# Substitutions in a minibinder against a Eubacteriales transcriptional regulator

The target is a transcriptional regulator from Eubacteriales, possibly one domain of it.

Target sequence: MNNLFRQMLICEKKIHQIKLDSIQDDFNQNEWIIMNSLYEVQVEKVLENDAMKHPGVRCLAEMMQCTPPMISKILRGLEKKDMITRSMDQQDKRNVQVTLTEFGKEKVKEGRIVLAAYTDQIVKRFGEEKLGQIIDFMNEFYEVSKEVMNDMNTENN

Starting binder: MDIFDALEDLIKKNGKEPYGNFALKLLKSLKRRMKRKGISSEEKERILEILSFIIFIYVRFFSP

Folding the sequences together gives this model.
């Protein structure tokens, strides 16, 4: 493997390992994902299906690819922080419906503002022109990689 | 290729990752909204903002 190729892989990994825990103090990673997902369906109303407005433990467990007990534990923590309320589904009493509180909605909005400010500062300090050049090079690198893979696949025919 | 098609393709190629199926449902709905006749510039900007958070969550936490 070429030395520059190795250096590129290491750089990519370093960027992905930057911890974003300090962006906001209200949520850990799993809590943030769940709270944002609820915000998209309940506040932004992205899904037009009313059944998704109040997703239950099973829906959240499927989304996160984790067990219902693990989801229930996360939801208890969020409820203790007054971020959500849990209620029994009147059509299925075993399905606990989850709803953002007004406080929870505010905290998601604050976290989104902080995240947007963080990324905007990266672009500002790094520079839009340099970022555009990186994007152009990454797209070219992708096209070359795809061509090499396609050539390897067609060598046998 | 527009941003919706590119992101949908990316998620589909990674297989059934956590969050991926949920993100695809959101993207399909947002794509339909973006294509509605008479959509305002404010609504377009709001859709792009929502898309940015979906991209961030998927790429940062669920993409390999």
């Amino acid at each position: 493997m070429n030395n520059l190729f190795r250096q590129m892989l290491i750089c990519e990994k370093k960027i992905h390992q930057i911890k974003l825990d300090s962006i906001q103090d209200d949520f850990n990673q799993n809590e943030w994902i769940i709270m944002n997902s609820l915000y998209e369906v309940q506040v932004e109303k992205v899904l037009e299906n009313d059944a998704m407005k109040h997703p239950g433990v099973r829906c959240l467990a499927e989304m996160m690819q984790c067990t219902p007990p693990m989801i229930s534990k996360i939801l208890r923590g969020l409820e203790k922080k007054d971020m959500i309320t849990r209620s029994m589904d009147q059509q299925d009493k075993r399905n606990v419906q989850v709803t953002l509180t007004e406080f929870g909605k505010e905290k998601v909005k604050e976290g989104r503002i902080v995240l947007a400010a963080y990324t905007d500062q990266i672009v500002k300090r790094f520079g839009e022109e340099k970022l555009g050049q990186i994007i152009d090079f990454m797209n070219e690198f992708y096209e070359v990689s795809k061509e090499v893979m396609n050539d390897m696949n067609t060598e046998n025919n | 290729m527009d941003i919706f098609d590119a992101l949908e393709d990316l998620i589909k190629k990674n297989g059934k990752e956590p969050y991926g199926n949920f993100a695809l449902k959101l993207l399909k709905s947002l794509k339909r909204r973006m294509k509605r006749k008479g959509i305002s510039s404010e609504e377009k900007e709001r859709i792009l903002e929502i898309l940015s958070f979906i991209i961030f969550i998927y790429v940062r936490f669920f993409s390999p």

Every structure here, and every gain, loss or lack of change, is computed rather than measured.

1. Problem: What does L26V/I54T do to the starting binder? Solution: The modelled interface improves, making this candidate the current lead. In helix 2, the smaller V26 keeps target V46 but gives up E40 and L47. In helix 3, T54 hydrogen-bonds to target E40, where isoleucine had no stable partner. A hydroxyl plausibly suits that carboxylate, though neither substitution is tested alone.

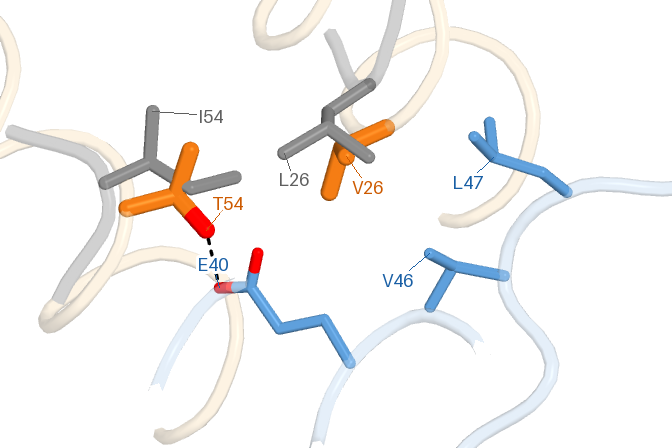
L26V/I54T beside target E40, V46 and L47, with old side chains gray, new ones orange and target residues blue. Here and below, any dashes link polar atoms that lie close in one sampled model; a bond that most other predictions lack is treated as absent in the text.

2. Problem: How does F62E, near the binder's C-terminus, fare? Solution: Predicted binding is sharply reduced. Phenylalanine rests against target I33, while glutamate finds no lasting contact. A charged group is probably a poor cover for this hydrophobic side chain.

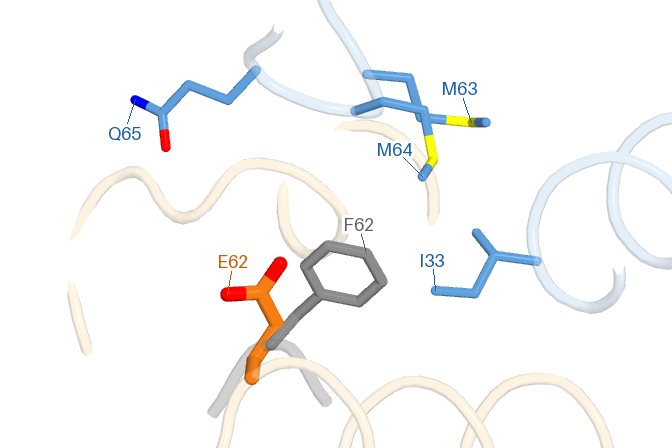
F62E with target I33, M63, M64 and Q65.

3. Problem: What follows from I50F/R60H in helix 3? Solution: The modelled interface deteriorates badly. In the current lead, I50 lies against target E44, and R60 hydrogen-bonds to the backbone of target H16 and I18. The candidate cannot be placed reliably, so its own contacts are unknown.

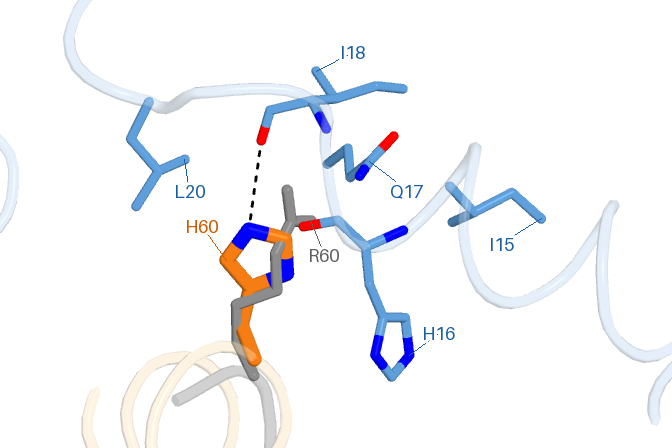
R60H near target H16 and I18.

4. Problem: And R60H alone? Solution: Predicted binding is reduced. Histidine touches target L20 but loses arginine's hydrogen bonds to the target backbone, probably because it is too short. The milder decline suggests that I50F adds to the damage in the previous candidate.

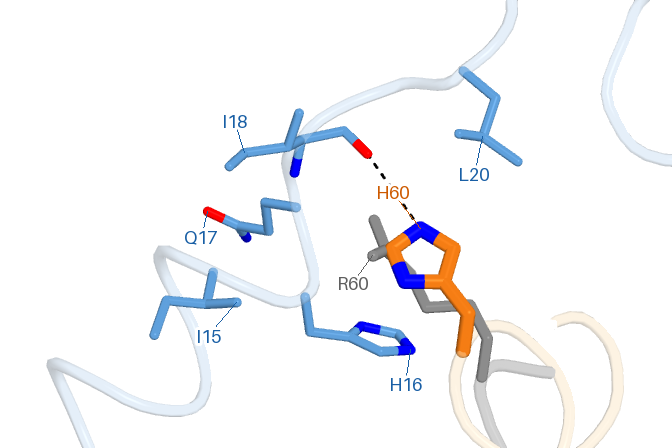
R60H with target H16, I18 and L20.

5. Problem: What is the effect of R33V/I57V/F62H? Solution: Predicted binding is greatly reduced. The current lead's R33, in helix 2, hydrogen-bonds to the backbone of target E44 and K45. Its I57 nestles against target W32, I33 and N36, and its F62 meets target I33. With no dependable model of the new complex, the loss cannot be assigned to one substitution.

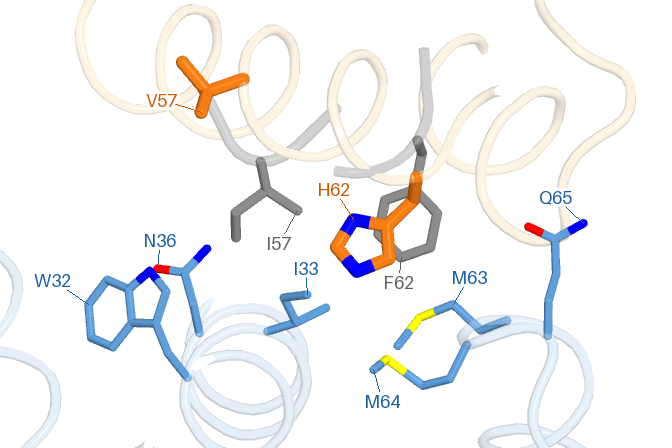
I57V/F62H laid onto the earlier design's pose, near target W32, I33, N36 and M63.

6. Problem: How does helix 2 respond to F22Q? Solution: The modelled interface deteriorates severely. Binder F22 sits among target S37, V41, L47, M52 and M63, a mostly hydrophobic pocket. The candidate's placement is uncertain, but polar glutamine seems unlikely to fill that space as the ring does.

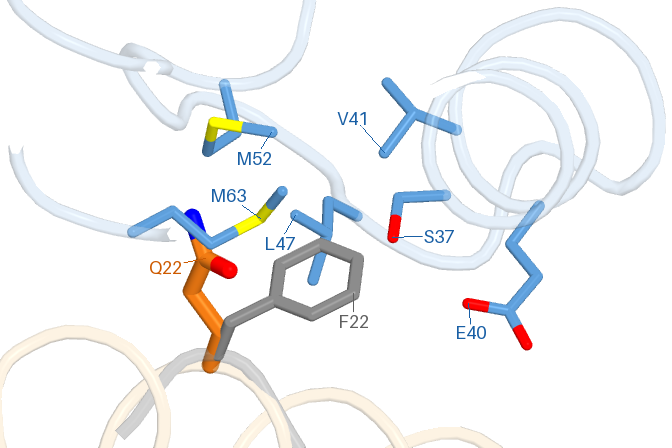
F22Q laid onto the earlier design's pose, among target S37, V41, L47, M52 and M63.

7. Problem: Where does P18Y/R46Y/F53E take the design? Solution: To much reduced predicted binding, with no trustworthy pose. In the current lead, loop residue P18 leans on target E62, M63 and Q65, R46 only grazes target E44, and F53 lies against target R112 and L115. Putting a charge beside that leucine may be costly, but the other substitutions could also contribute.

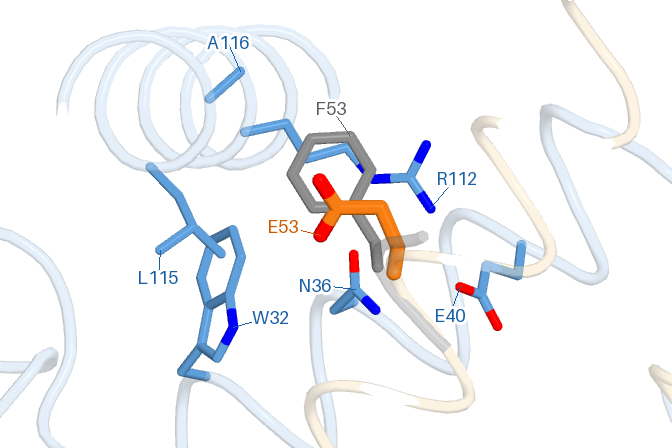
F53E near target R112 and L115.

8. Problem: What happens with F22M/F53Y/F61Q? Solution: The modelled interface deteriorates markedly, leaving the binder's position unresolved. The phenylalanines serve different sites: F22 the pocket around target M52, F53 the patch at target L115, and F61 target Q29 and I33. Their separate contributions cannot be untangled here.

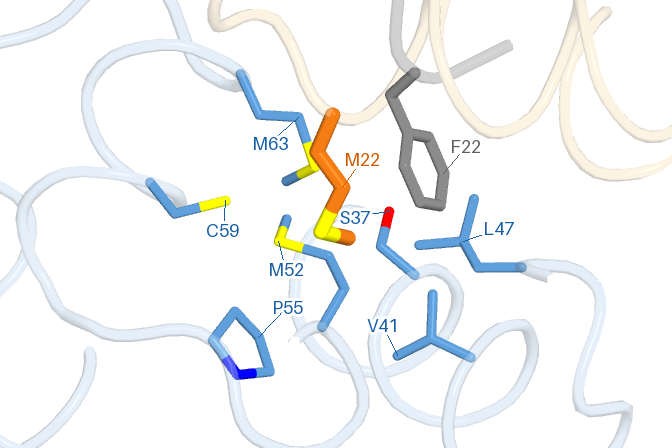
F22M among target V41, L47, M52 and M63.

9. Problem: What comes of F22V/R33Q, both in helix 2? Solution: Predicted binding is heavily reduced, and no convincing complex emerges. Valine is hydrophobic but may be too small for the pocket that binder F22 fills. Glutamine also has less reach than R33 toward the target backbone, so either could matter.

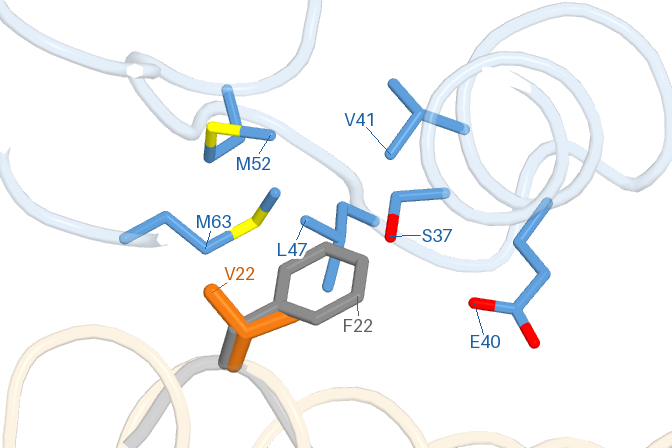
F22V laid onto the earlier design's pose, near target V41, L47, M52 and M63.

10. Problem: How does K16N/L27V/F61Y compare? Solution: Predicted binding is improved, and this becomes the current lead. Binder positions 16, in a loop, and 27, in helix 2, have no regular target partner before or after. Y61 lies against target Q29 and I33 just as phenylalanine does. The contacts do not explain the gain.

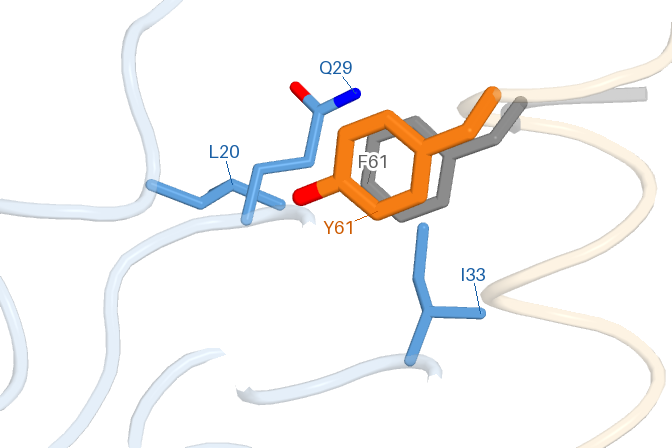
F61Y with target L20, Q29 and I33.

11. Problem: What does F4L/V26L/F53N bring? Solution: The modelled interface deteriorates. Binder position 4, in helix 1, stays clear of the target, and L26 meets target V46 as valine does. N53 keeps target R112 but loses L115. That missing hydrophobic contact is a plausible cause, though it is not isolated.

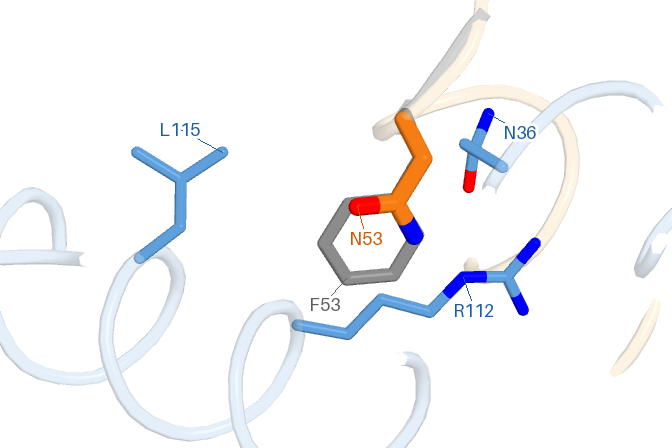
F53N with target N36, R112 and L115.

12. Problem: How does the binder fare with Y19R/I57M? Solution: Predicted binding is strongly reduced. Loop residue Y19 covers target I33 and M63 and forms a backbone-to-backbone hydrogen bond with M63. Arginine abandons these and hydrogen-bonds to target Q65 instead. M57 retains isoleucine's partners, so suspicion falls mainly on the loop change.

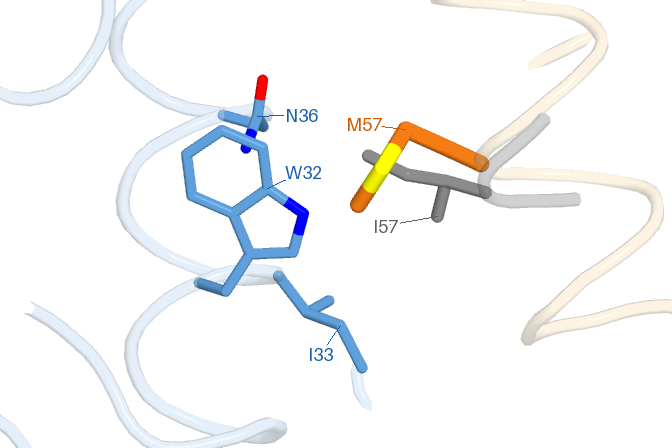
I57M against target W32, I33 and N36.

13. Problem: What about V26L/R60K? Solution: Predicted binding is reduced. L26 adds target L47 to its V46 contact, while K60 preserves the hydrogen bonds to the backbone of target H16 and I18. Binder K13 even gains a hydrogen bond to target Y142. Nothing here accounts for the decline, a reminder that extra contacts need not help.

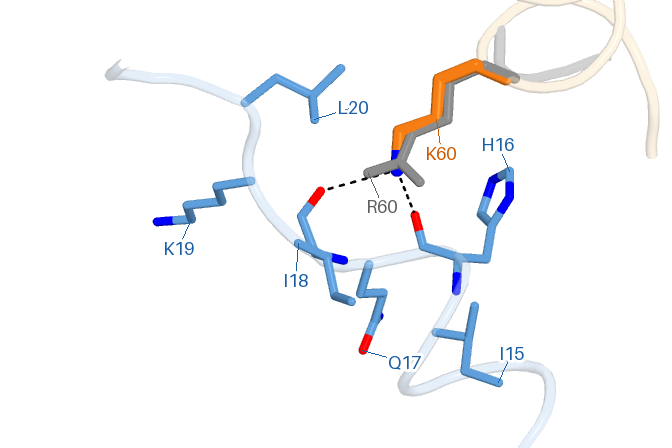
R60K beside target H16, I18 and L20.

14. Problem: What results from E17R/R33A/F62Y? Solution: Predicted binding is essentially unchanged, and the current lead stays. In the binder's loop, R17 makes a backbone hydrogen bond to target Q65, which glutamate only brushes, and N16 bonds to Q65 too. A33 loses arginine's contacts with target E44, K45 and V46, while Y62 still meets target I33. Gains and losses may cancel.

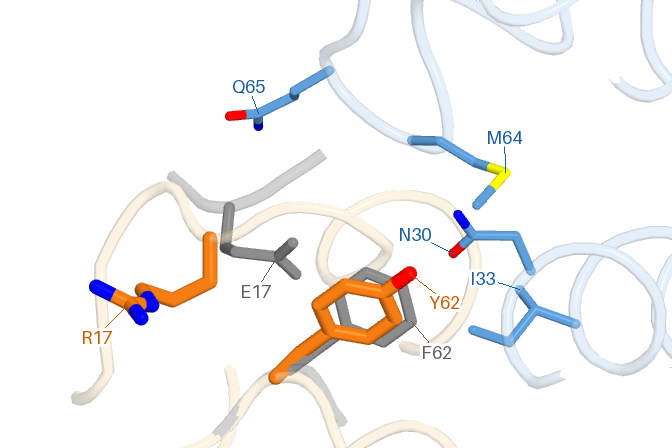
F62Y and E17R with target I33, M64 and Q65.

15. Problem: What does the loop substitution E17L do alone? Solution: The modelled interface improves, giving a new current lead. L17 hydrogen-bonds through its backbone to target Q65, and binder N16 engages Q65 through both backbone and side chain. Binder P18 slips off target E62 and M63. Arginine gives a similar shift, so removing glutamate may matter more than adding leucine, perhaps by letting the loop resettle.

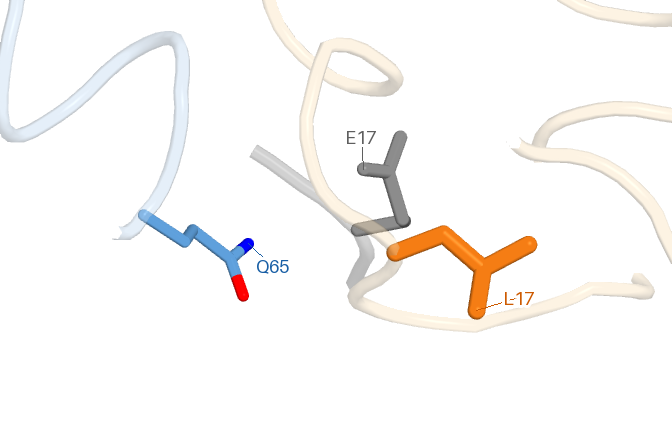
E17L next to target Q65.

16. Problem: How does Y61L play out in helix 3? Solution: Predicted binding is reduced. Leucine holds on to target I33 but no longer reaches Q29, and binder R60 loses its packing against target H16. A broad aromatic ring, whether phenylalanine or tyrosine, seems to span this site better.

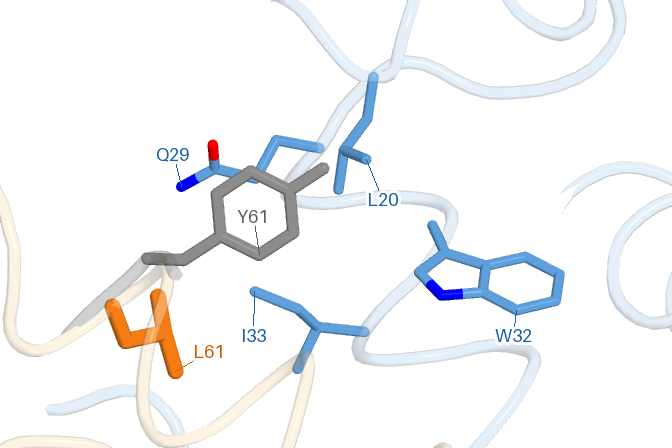
Y61L with target Q29, W32 and I33.

17. Problem: What is the effect of K25E/I57V? Solution: The modelled interface deteriorates steeply. K25, in helix 2, forms a salt bridge with target D50 and lies along L47. Glutamate loses the bridge and brings a like charge near D50. The shorter V57 keeps target I33 but drops W32 and N36. Both changes plausibly hurt.

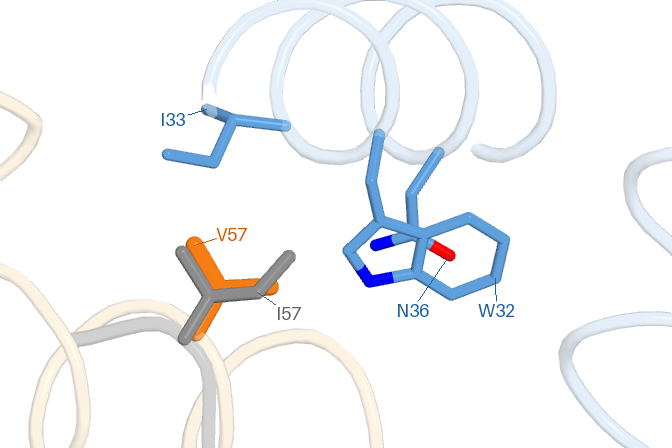
I57V near target W32, I33 and N36.

18. Problem: How does N16H/R33P/F53W compare? Solution: Predicted binding is far reduced. Binder H16 keeps only the backbone hydrogen bond to target Q65, while W53 retains target R112 and L115. P33 loses arginine's contacts, and binder V26 and S29 also let go of target V46. Proline may distort helix 2, which could explain why this candidate fares worse than the one carrying R33A.

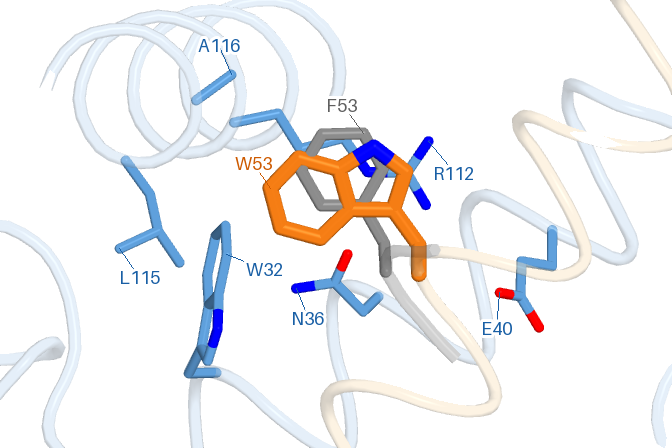
F53W with target R112, L115 and A116.

The best design overall is candidate 15, carrying K16N/E17L/L26V/L27V/I54T/F61Y. Its interface is modelled with confidence, and predicted binding is greatly improved over the start.

Final binder: MDIFDALEDLIKKNGNLPYGNFALKVVKSLKRRMKRKGISSEEKERILEILSFTIFIYVRYFSP

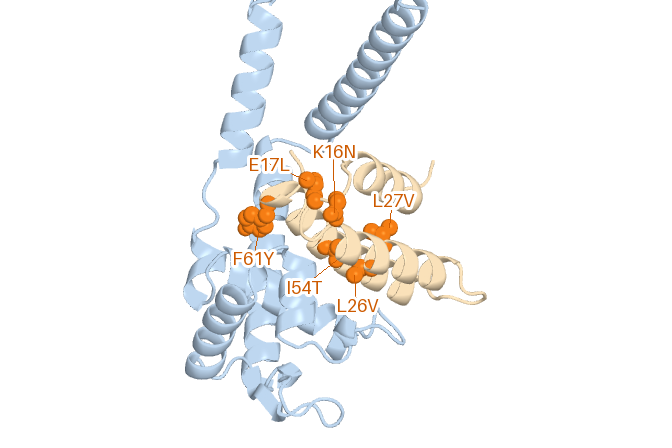
The final complex, with the target pale blue, the binder pale orange and side chains that differ from the start as orange spheres.

The predictions favor a hydrophobic, largely aromatic core on the binder. F22 fills the pocket formed by target V41, L47, M52 and M63. Binder Y19, I57, Y61 and F62 gather around target I33, while binder F53 and the untested F56 cover target L115. Single substitutions support these preferences most directly at binder positions 22, 61 and 62.

Around that core, the models favor well-placed polar groups on the binder: a long R60 for the backbone of target H16 and I18, T54 for target E40, a positive K25 for target D50, and an N16/L17 loop for target Q65. Valine at binder position 26 suffices against target V46, and binder R33 reaches the nearby target backbone, though it may be replaceable.

The predictions argue against glutamine at binder position 22, histidine at 60, leucine at 61 and glutamate at 17 or 62. On evidence from combined substitutions only, they also discourage losing the rings at 19 or 53, reversing the charge at 25, shortening 57 and putting proline into helix 2.